# Fitting a minibinder around a loop tryptophan

A tryptophan sits on a loop of our target, a bacterial AraC family transcriptional regulator, with an isoleucine, other aromatic rings and acidic side chains nearby. A 92-residue helical minibinder is modelled against this patch. Nothing here is measured in a lab: both the structures and the effects of mutations are computed.

Target sequence: MKRVMYKKVINENKENRTEFLLINFDYEDGNDYLAKIFNKEFNMRVEEKKDYIWFSIIKLCEKNTCYELLWHEDIGNIIYSLEQDEDTVNELELRLQKVLDVVNIKILESN

Starting binder: SVIAENRDELREIFRKDKEEFGYNVEEGEPGILIAELSPEDREVVREFYERALNAGSLEEIKSILKSLKYVVSRGIAYMIVVIVLAMLINAQ

The predicted pose of the binder on its target:
Amino acid sequence: MKRVMYKKVINENKENRTEFLLINFDYEDGNDYLAKIFNKEFNMRVEEKKDYIWFSIIKLCEKNTCYELLWHEDIGNIIYSLEQDEDTVNELELRLQKVLDVVNIKILESN
Amino acid sequence: SVIAENRDELREIFRKDKEEFGYNVEEGEPGILIAELSPEDREVVREFYERALNAGSLEEIKSILKSLKYVVSRGIAYMIVVIVLAMLINAQ
């Protein structure tokens, strides 16, 4: 019953993209679960779902702001914004904190 | 054919998977990666290419390729996926 958290990391192989790696949350269907919470809390809609060989991506958008929820078999669940300006990245971090608050409440209620 | 009907999507999968693993290979030149494989692993390429070529859907192709992780090490599996996708894209 470990609390779900995130680690803010820089992906140097993706032009220094800021990414949020989930800790204690690594599920193939986790992106669908998170997408529902992003929709309920922030009115973000699934624009696209793509299933590749080793990873899958859900693209969530609200107006001109888009995030990708990525699950990779060897890494876990990763979240990042398509726009990487400081304001967009900071807003995603705040929204993710709220989403994970919801996740952690649901974990406590299920136990 | 399943390949011809899905060639654009196979190209997209090839591009995304090779970028994710950092392979610098053109879809017409999988030989660079094939040369790095043992003879045993080259036989896995042939087997999985043949199975994927005869698949009945794009989803079956993905399932076949995803199963490589049960046959070879993960590093080899990543490489073989890229190789087979390139071979499928270039199939007649």
């Amino acid at each position: 019953m470990k609390r779900v958290m995130y680690k803010k990391v820089i992906n140097e192989n993706k032009e220094n993209r800021t990414e949020f790696l989930l800790i204690n949350f690594d599920y193939e269907d986790g992106n669908d679960y998170l997408a529902k919470i992003f929709n309920k809390e922030f009115n973000m809609r699934v624009e696209e779902k793509k299933d590749y060989i080793w990873f899958s991506i859900i693209k969530l958008c609200e107006k001109n702001t888009c995030y990708e929820l990525l699950w990779h078999e060897d890494i876990g669940n990763i979240i990042y914004s398509l726009e990487q300006d400081e304001d967009t990245v900071n807003e995603l971090e705040l929204r993710l904190q709220k989403v994970l608050d919801v996740v952690n409440i649901k974990i406590l209620e299920s136990n | 054919s399943v390949i011809a009907e899905n060639r654009d999507e196979l190209r997209e999968i090839f591009r995304k998977d090779k970028e994710e693993f950092g392979y610098n290979v053109e879809e017409g030149e999988p030989g660079i990666l094939i040369a790095e494989l043992s003879p045993e692993d080259r036989e896995v390429v042939r087997e999985f290419y043949e199975r994927a070529l005869n698949a009945g859907s794009l989803e079956e192709i993905k399932s076949i390729l995803k199963s490589l992780k049960y046959v070879v090490s993960r590093g080899i599996a990543y490489m073989i996926v890229v190789i087979v996708l390139a071979m499928l894209i270039n199939a007649q």

The tryptophan is the target's Trp54, and binder helices 1, 4 and 5 gather around its loop. Each design mutates the running best, which is initially the starting binder.

## K16M

Q: Binder Lys16, in helix 1, lies against target Tyr52 and Phe55. What does methionine do here?

A: Predicted affinity is higher, and K16M joins the running best. Met16 touches the same rings, which probably suit a flexible, nonpolar chain better than a charged one.

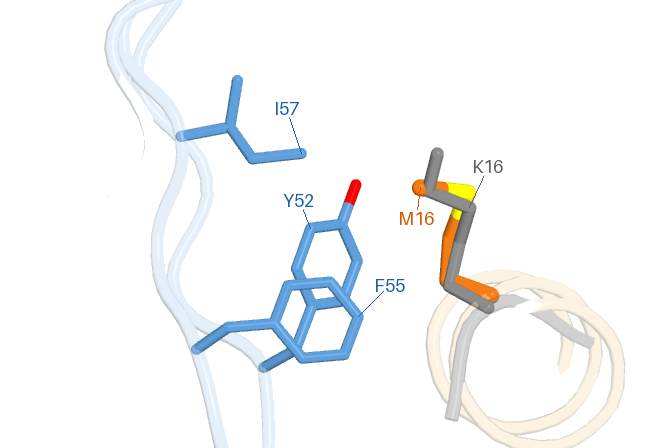
K16M beside target Tyr52 and Phe55, with the old side chain gray, the new one orange and target residues blue. Only one of the repeated predictions is pictured each time, with dashes for its possible hydrogen bonds; the discussion ignores those that don't recur across predictions.

## I13F and D17L

Q: In helix 1, Ile13 touches target Tyr52 and Ile53, and Asp17 also meets Ile53. How do phenylalanine and leucine compare?

A: The pair is disfavored by the calculation. Phe13 touches only target Tyr52, while Leu17 meets Phe55. Binder Lys62 loses its hold on target Asp51 and Ile53, suggesting that the loop sits less snugly.

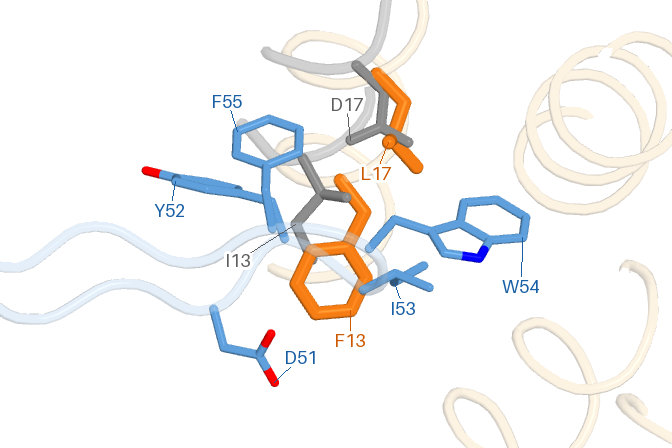
I13F and D17L along target Asp51 through Phe55.

## Y78M

Q: Tyr78, in helix 5, rests on target Trp54 and hydrogen-bonds to Asp74. What happens with methionine?

A: The mutation is predicted to be tolerated, with no clear gain, so Tyr78 stays. Met78 keeps the tryptophan contact without the hydrogen bond. That bond may be dispensable, or offset by a new salt bridge from binder Lys66 to target Asp51.

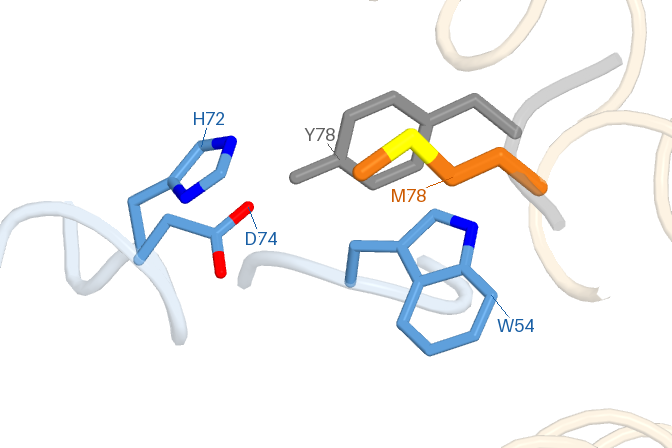
Y78M near target Trp54, His72 and Asp74.

## M16Y, E20T and K69I

Q: Met16 touches target Tyr52 and Phe55. Glu20, in helix 1, pairs with target Lys14 and touches Phe55, while Lys69, in helix 4, pairs with target Glu73 and touches Trp54. What if they become tyrosine, threonine and isoleucine?

A: This design is a poorer predicted binder. Tyr16 adds contact with target Ile57 and Thr20 hydrogen-bonds to target Lys14, but the original salt bridges disappear. Other binder residues take over those partners, so the cause is unclear.

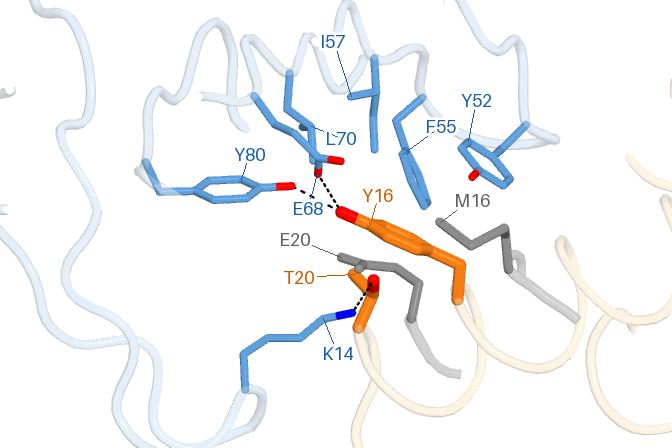
M16Y and E20T with target Lys14, Tyr52, Phe55 and Ile57.

## D17F

Q: Binder Asp17 sits against target Ile53. How does phenylalanine fare there?

A: Predicted affinity is much lower. Phe17 reaches target Ile53 and Trp54, but binder Phe21 loses the tryptophan and binder Val81 loses the isoleucine. The ring seems to crowd out its neighbors.

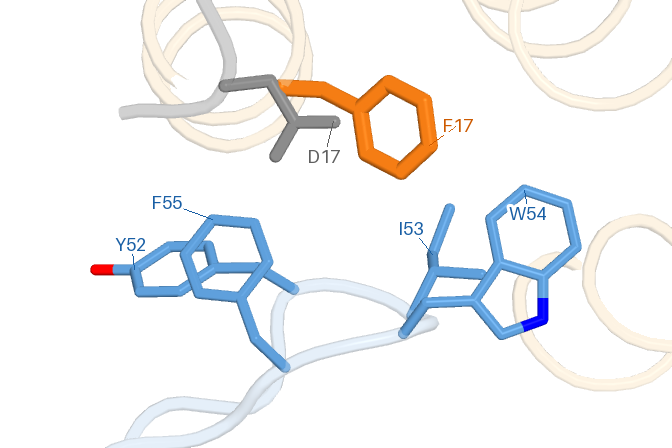
D17F beside target Ile53 and Trp54.

## E12D and K69R

Q: Glu12, in helix 1, hydrogen-bonds to target Tyr52, and Lys69 spans target Trp54 and Glu73. What follows from swaps that preserve their charges?

A: Predicted affinity is about the same, and neither is kept. Asp12 retains the hydrogen bond and adds a salt bridge to target Lys50, while Arg69 keeps lysine's partners. The chemistry is apparently close enough.

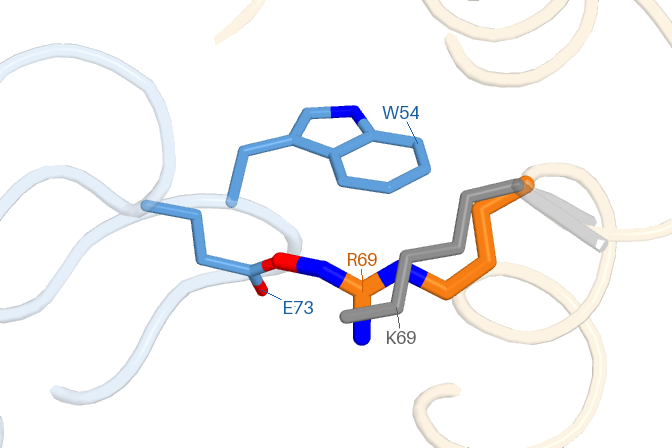
K69R with target Trp54 and Glu73.

## K62H

Q: Lys62, in helix 4, hydrogen-bonds to the backbone of target Asp51 and leans on Ile53. What is histidine's effect?

A: It is predicted to be damaging. His62 touches target Asp51, Tyr52 and Ile53 but lacks the backbone bond, perhaps because that takes lysine's reach.

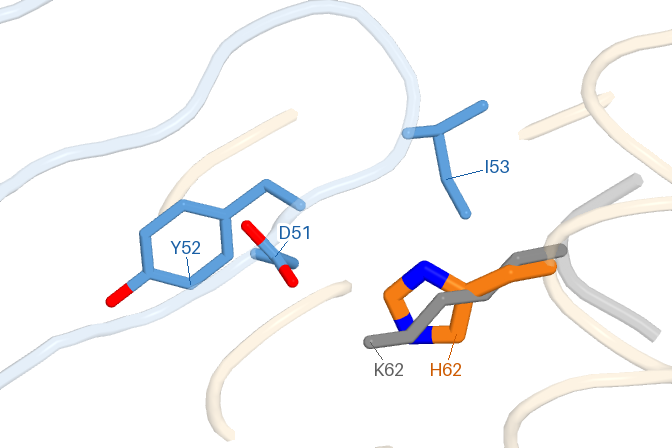
K62H near target Asp51, Tyr52 and Ile53.

## K66E

Q: In the running best, Lys66 of helix 4 contacts target Ile53. What does reversing its charge do?

A: The calculation disfavors it. Glu66 meets target Trp54 but lies close to the target's Glu73, where the negative charges probably repel.

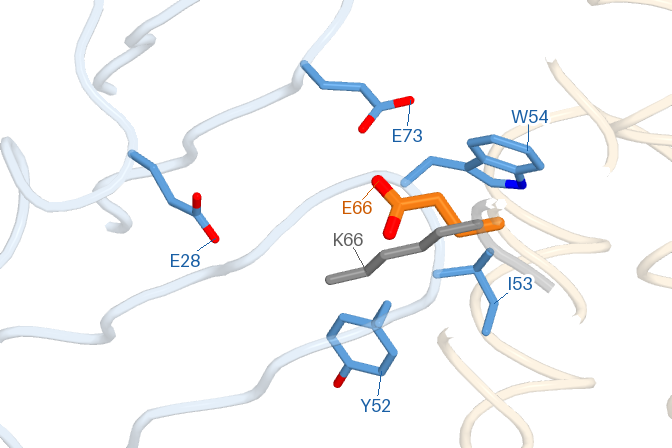
K66E among target Glu28, Ile53, Trp54 and Glu73.

## I13H, M16V and E20G

Q: Together, binder Ile13, Met16 and Glu20 cover target Tyr52, Ile53 and Phe55, with Glu20 also bridging to target Lys14. What about histidine, valine and glycine?

A: Predicted affinity is lower. His13 adds a hydrogen bond to the backbone of target Asp51 and Val16 still touches the rings, but Gly20 makes no lasting contact. Glycine may also loosen the helix, though its effect is not isolated.

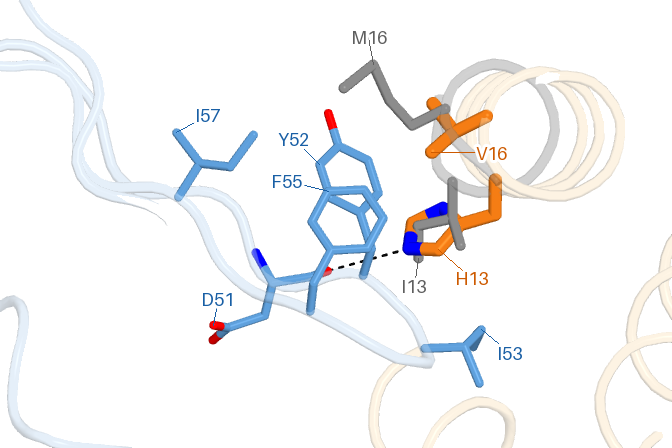
I13H and M16V with target Asp51, Tyr52, Ile53 and Phe55.

## K69R and Y78W

Q: Binder Lys69 and Tyr78 both touch target Trp54, and bond to target Glu73 and Asp74 respectively. How do arginine and tryptophan perform?

A: The result is a poorer predicted binder. Arg69 keeps its salt bridge, while Trp78 touches target Trp54 and Asp74 without a hydrogen bond. Earlier designs tolerate both Arg69 and the loss of that bond, so tryptophan's bulk is a plausible cause.

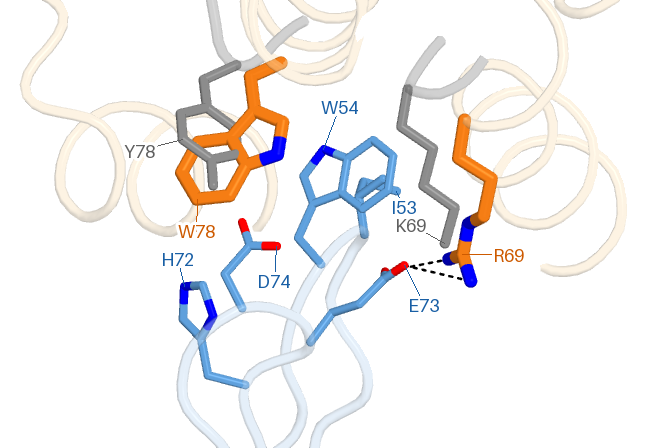
K69R and Y78W around target Trp54, Glu73 and Asp74.

## K62N

Q: Binder Lys62 reaches target Ile53 and the backbone of Asp51. What if it becomes asparagine?

A: This is strongly disfavored by the calculation. The binder cannot be placed reliably, so there are no contacts to interpret. Asparagine may be too short to make the backbone bond.

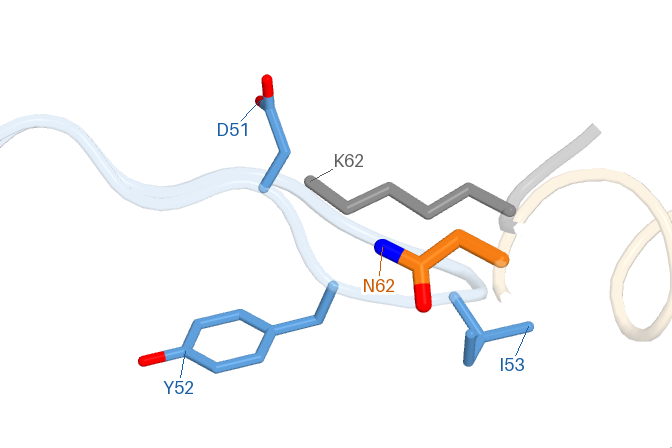
K62N with target Asp51, Tyr52 and Ile53.

## D17N, E20M and R74Q

Q: Asp17 touches target Ile53, Glu20 meets target Lys14 and Phe55, and Arg74, in helix 5, pairs with target Glu73 and Asp74. What happens when all three become neutral?

A: The combination is predicted to be advantageous and becomes the running best. Asn17 hydrogen-bonds to the backbone of target Tyr52, Met20 lies against target Phe55 and His72, and Gln74 touches target Asp74. Binder Glu19 takes over the bridge to Lys14. The backbone bond and wider nonpolar contact may both help, but the credit cannot be divided.

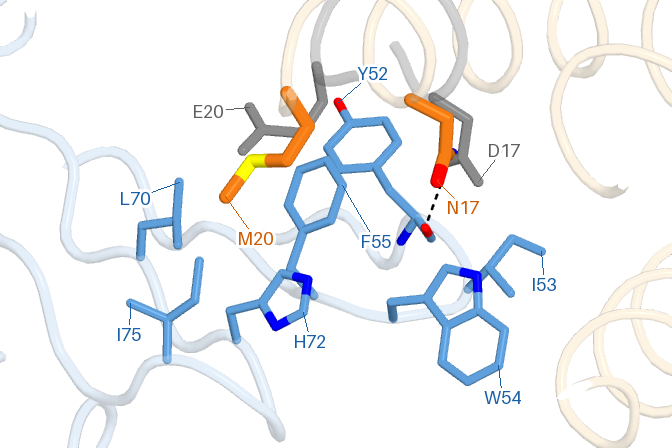
D17N and E20M with target Tyr52, Phe55 and His72.

## K62W

Q: Binder Lys62 still bonds to the backbone of target Asp51 and touches Ile53. How does tryptophan compare?

A: It makes a far poorer predicted binder. Trp62 retains only the isoleucine contact, suggesting again that a ring cannot substitute for the backbone bond.

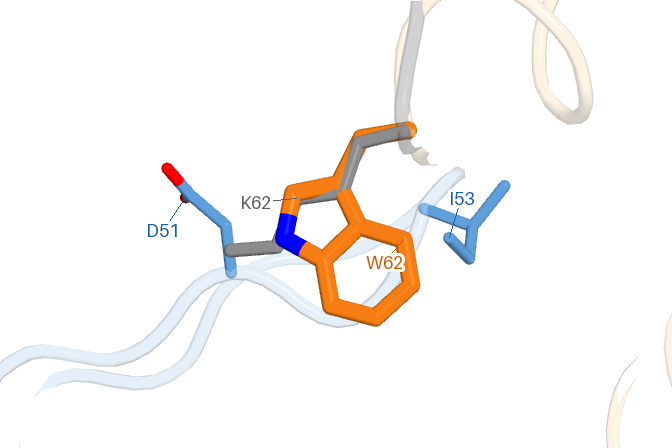
K62W beside target Asp51 and Ile53.

## E9R, E12F and K66Y

Q: Glu9, in helix 1, now only grazes target Lys50, Glu12 bonds to target Lys50 and Tyr52, and Lys66 pairs with target Glu73. What do arginine, phenylalanine and tyrosine bring?

A: They are predicted to be severely damaging, and no dependable binding arrangement emerges. Removing salt bridges while adding positive charge near target Lys50 could be responsible.

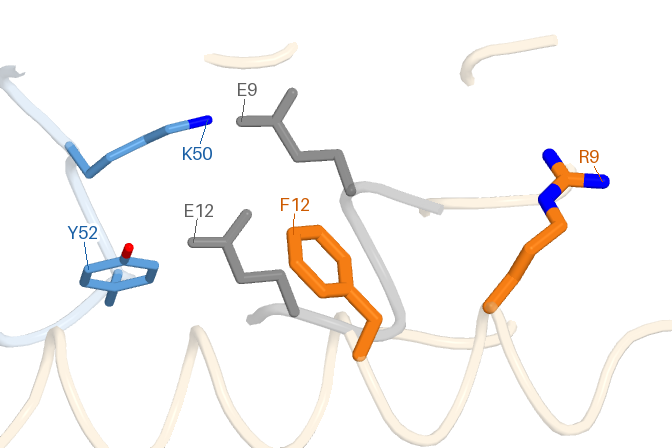
E9R and E12F, laid onto the earlier design's pose, near target Lys50 and Tyr52.

## Y78K and V81T

Q: In helix 5, Tyr78 now contacts target Trp54, His72 and Asp74, while Val81 touches the same tryptophan. What about lysine and threonine?

A: Predicted affinity is higher, and both enter the running best. Lys78 lies along target Trp54 and forms a salt bridge with Asp74. Thr81, similar in size to valine, keeps its tryptophan contact and adds a hydrogen bond to it. The pair likely gains by adding polar bonds while keeping the ring covered.

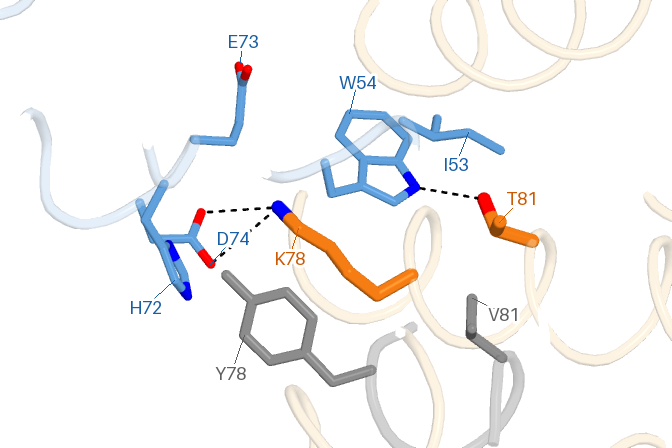
Y78K and V81T around target Trp54 and Asp74.

## M16R

Q: Binder Met16 rests against target Tyr52 and Phe55. What does arginine do here?

A: Predicted affinity is lower, so Met16 stays. Arg16 touches both rings and hydrogen-bonds to the tyrosine, but binder Lys66 loses a bond to the backbone of target Ile53. As with lysine, a charge seems less suited to this spot.

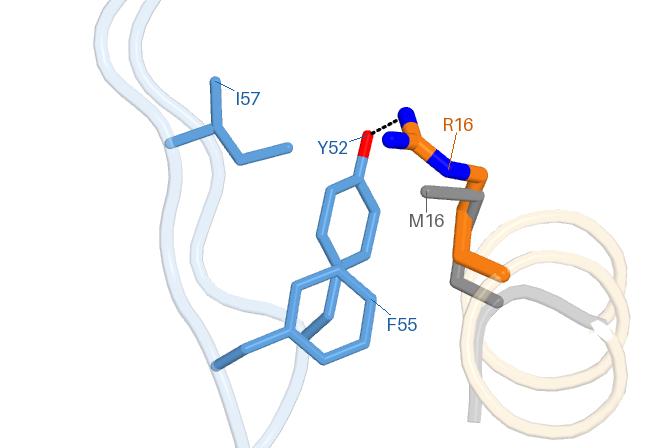
M16R near target Tyr52, Phe55 and Ile57.

## What this target wants

The best design overall carries K16M, D17N, E20M, R74Q, Y78K and V81T. It is a far better predicted binder than the start, with a confidently modelled interface.

Final binder: SVIAENRDELREIFRMNKEMFGYNVEEGEPGILIAELSPEDREVVREFYERALNAGSLEEIKSILKSLKYVVSQGIAKMITVIVLAMLINAQ

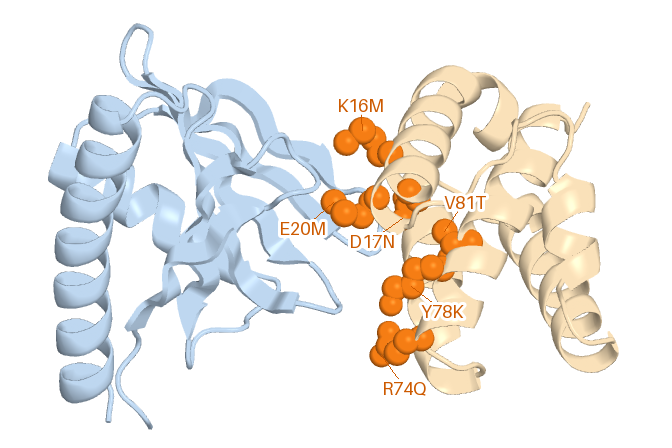
The final complex, with the target pale blue, the binder pale orange and mutated side chains as orange spheres.

The predictions favor surrounding target Trp54 with side chains that combine nonpolar contact and polar bonds. Binder Lys66, Lys69 and Lys78 touch it while pairing with target Glu28, Glu73 and Asp74 respectively. Binder Phe21, Ala77 and Thr81 complete the enclosure.

Along helix 1, they favor nonpolar Ile13, Met16 and Met20 over the target's Tyr52, Ile53 and Phe55, with acidic residues at binder positions 9 and 12 facing target Lys50. They also favor hydrogen bonds to the target backbone, from binder Asn17 and especially Lys62, where every replacement tried lowers predicted affinity. Of the retained mutations, only K16M is tested alone.

The calculations argue against bulky rings at binder positions 17 and 62, positive charge at 16 and negative charge at 66. Less certainly, they also discourage tryptophan at 78.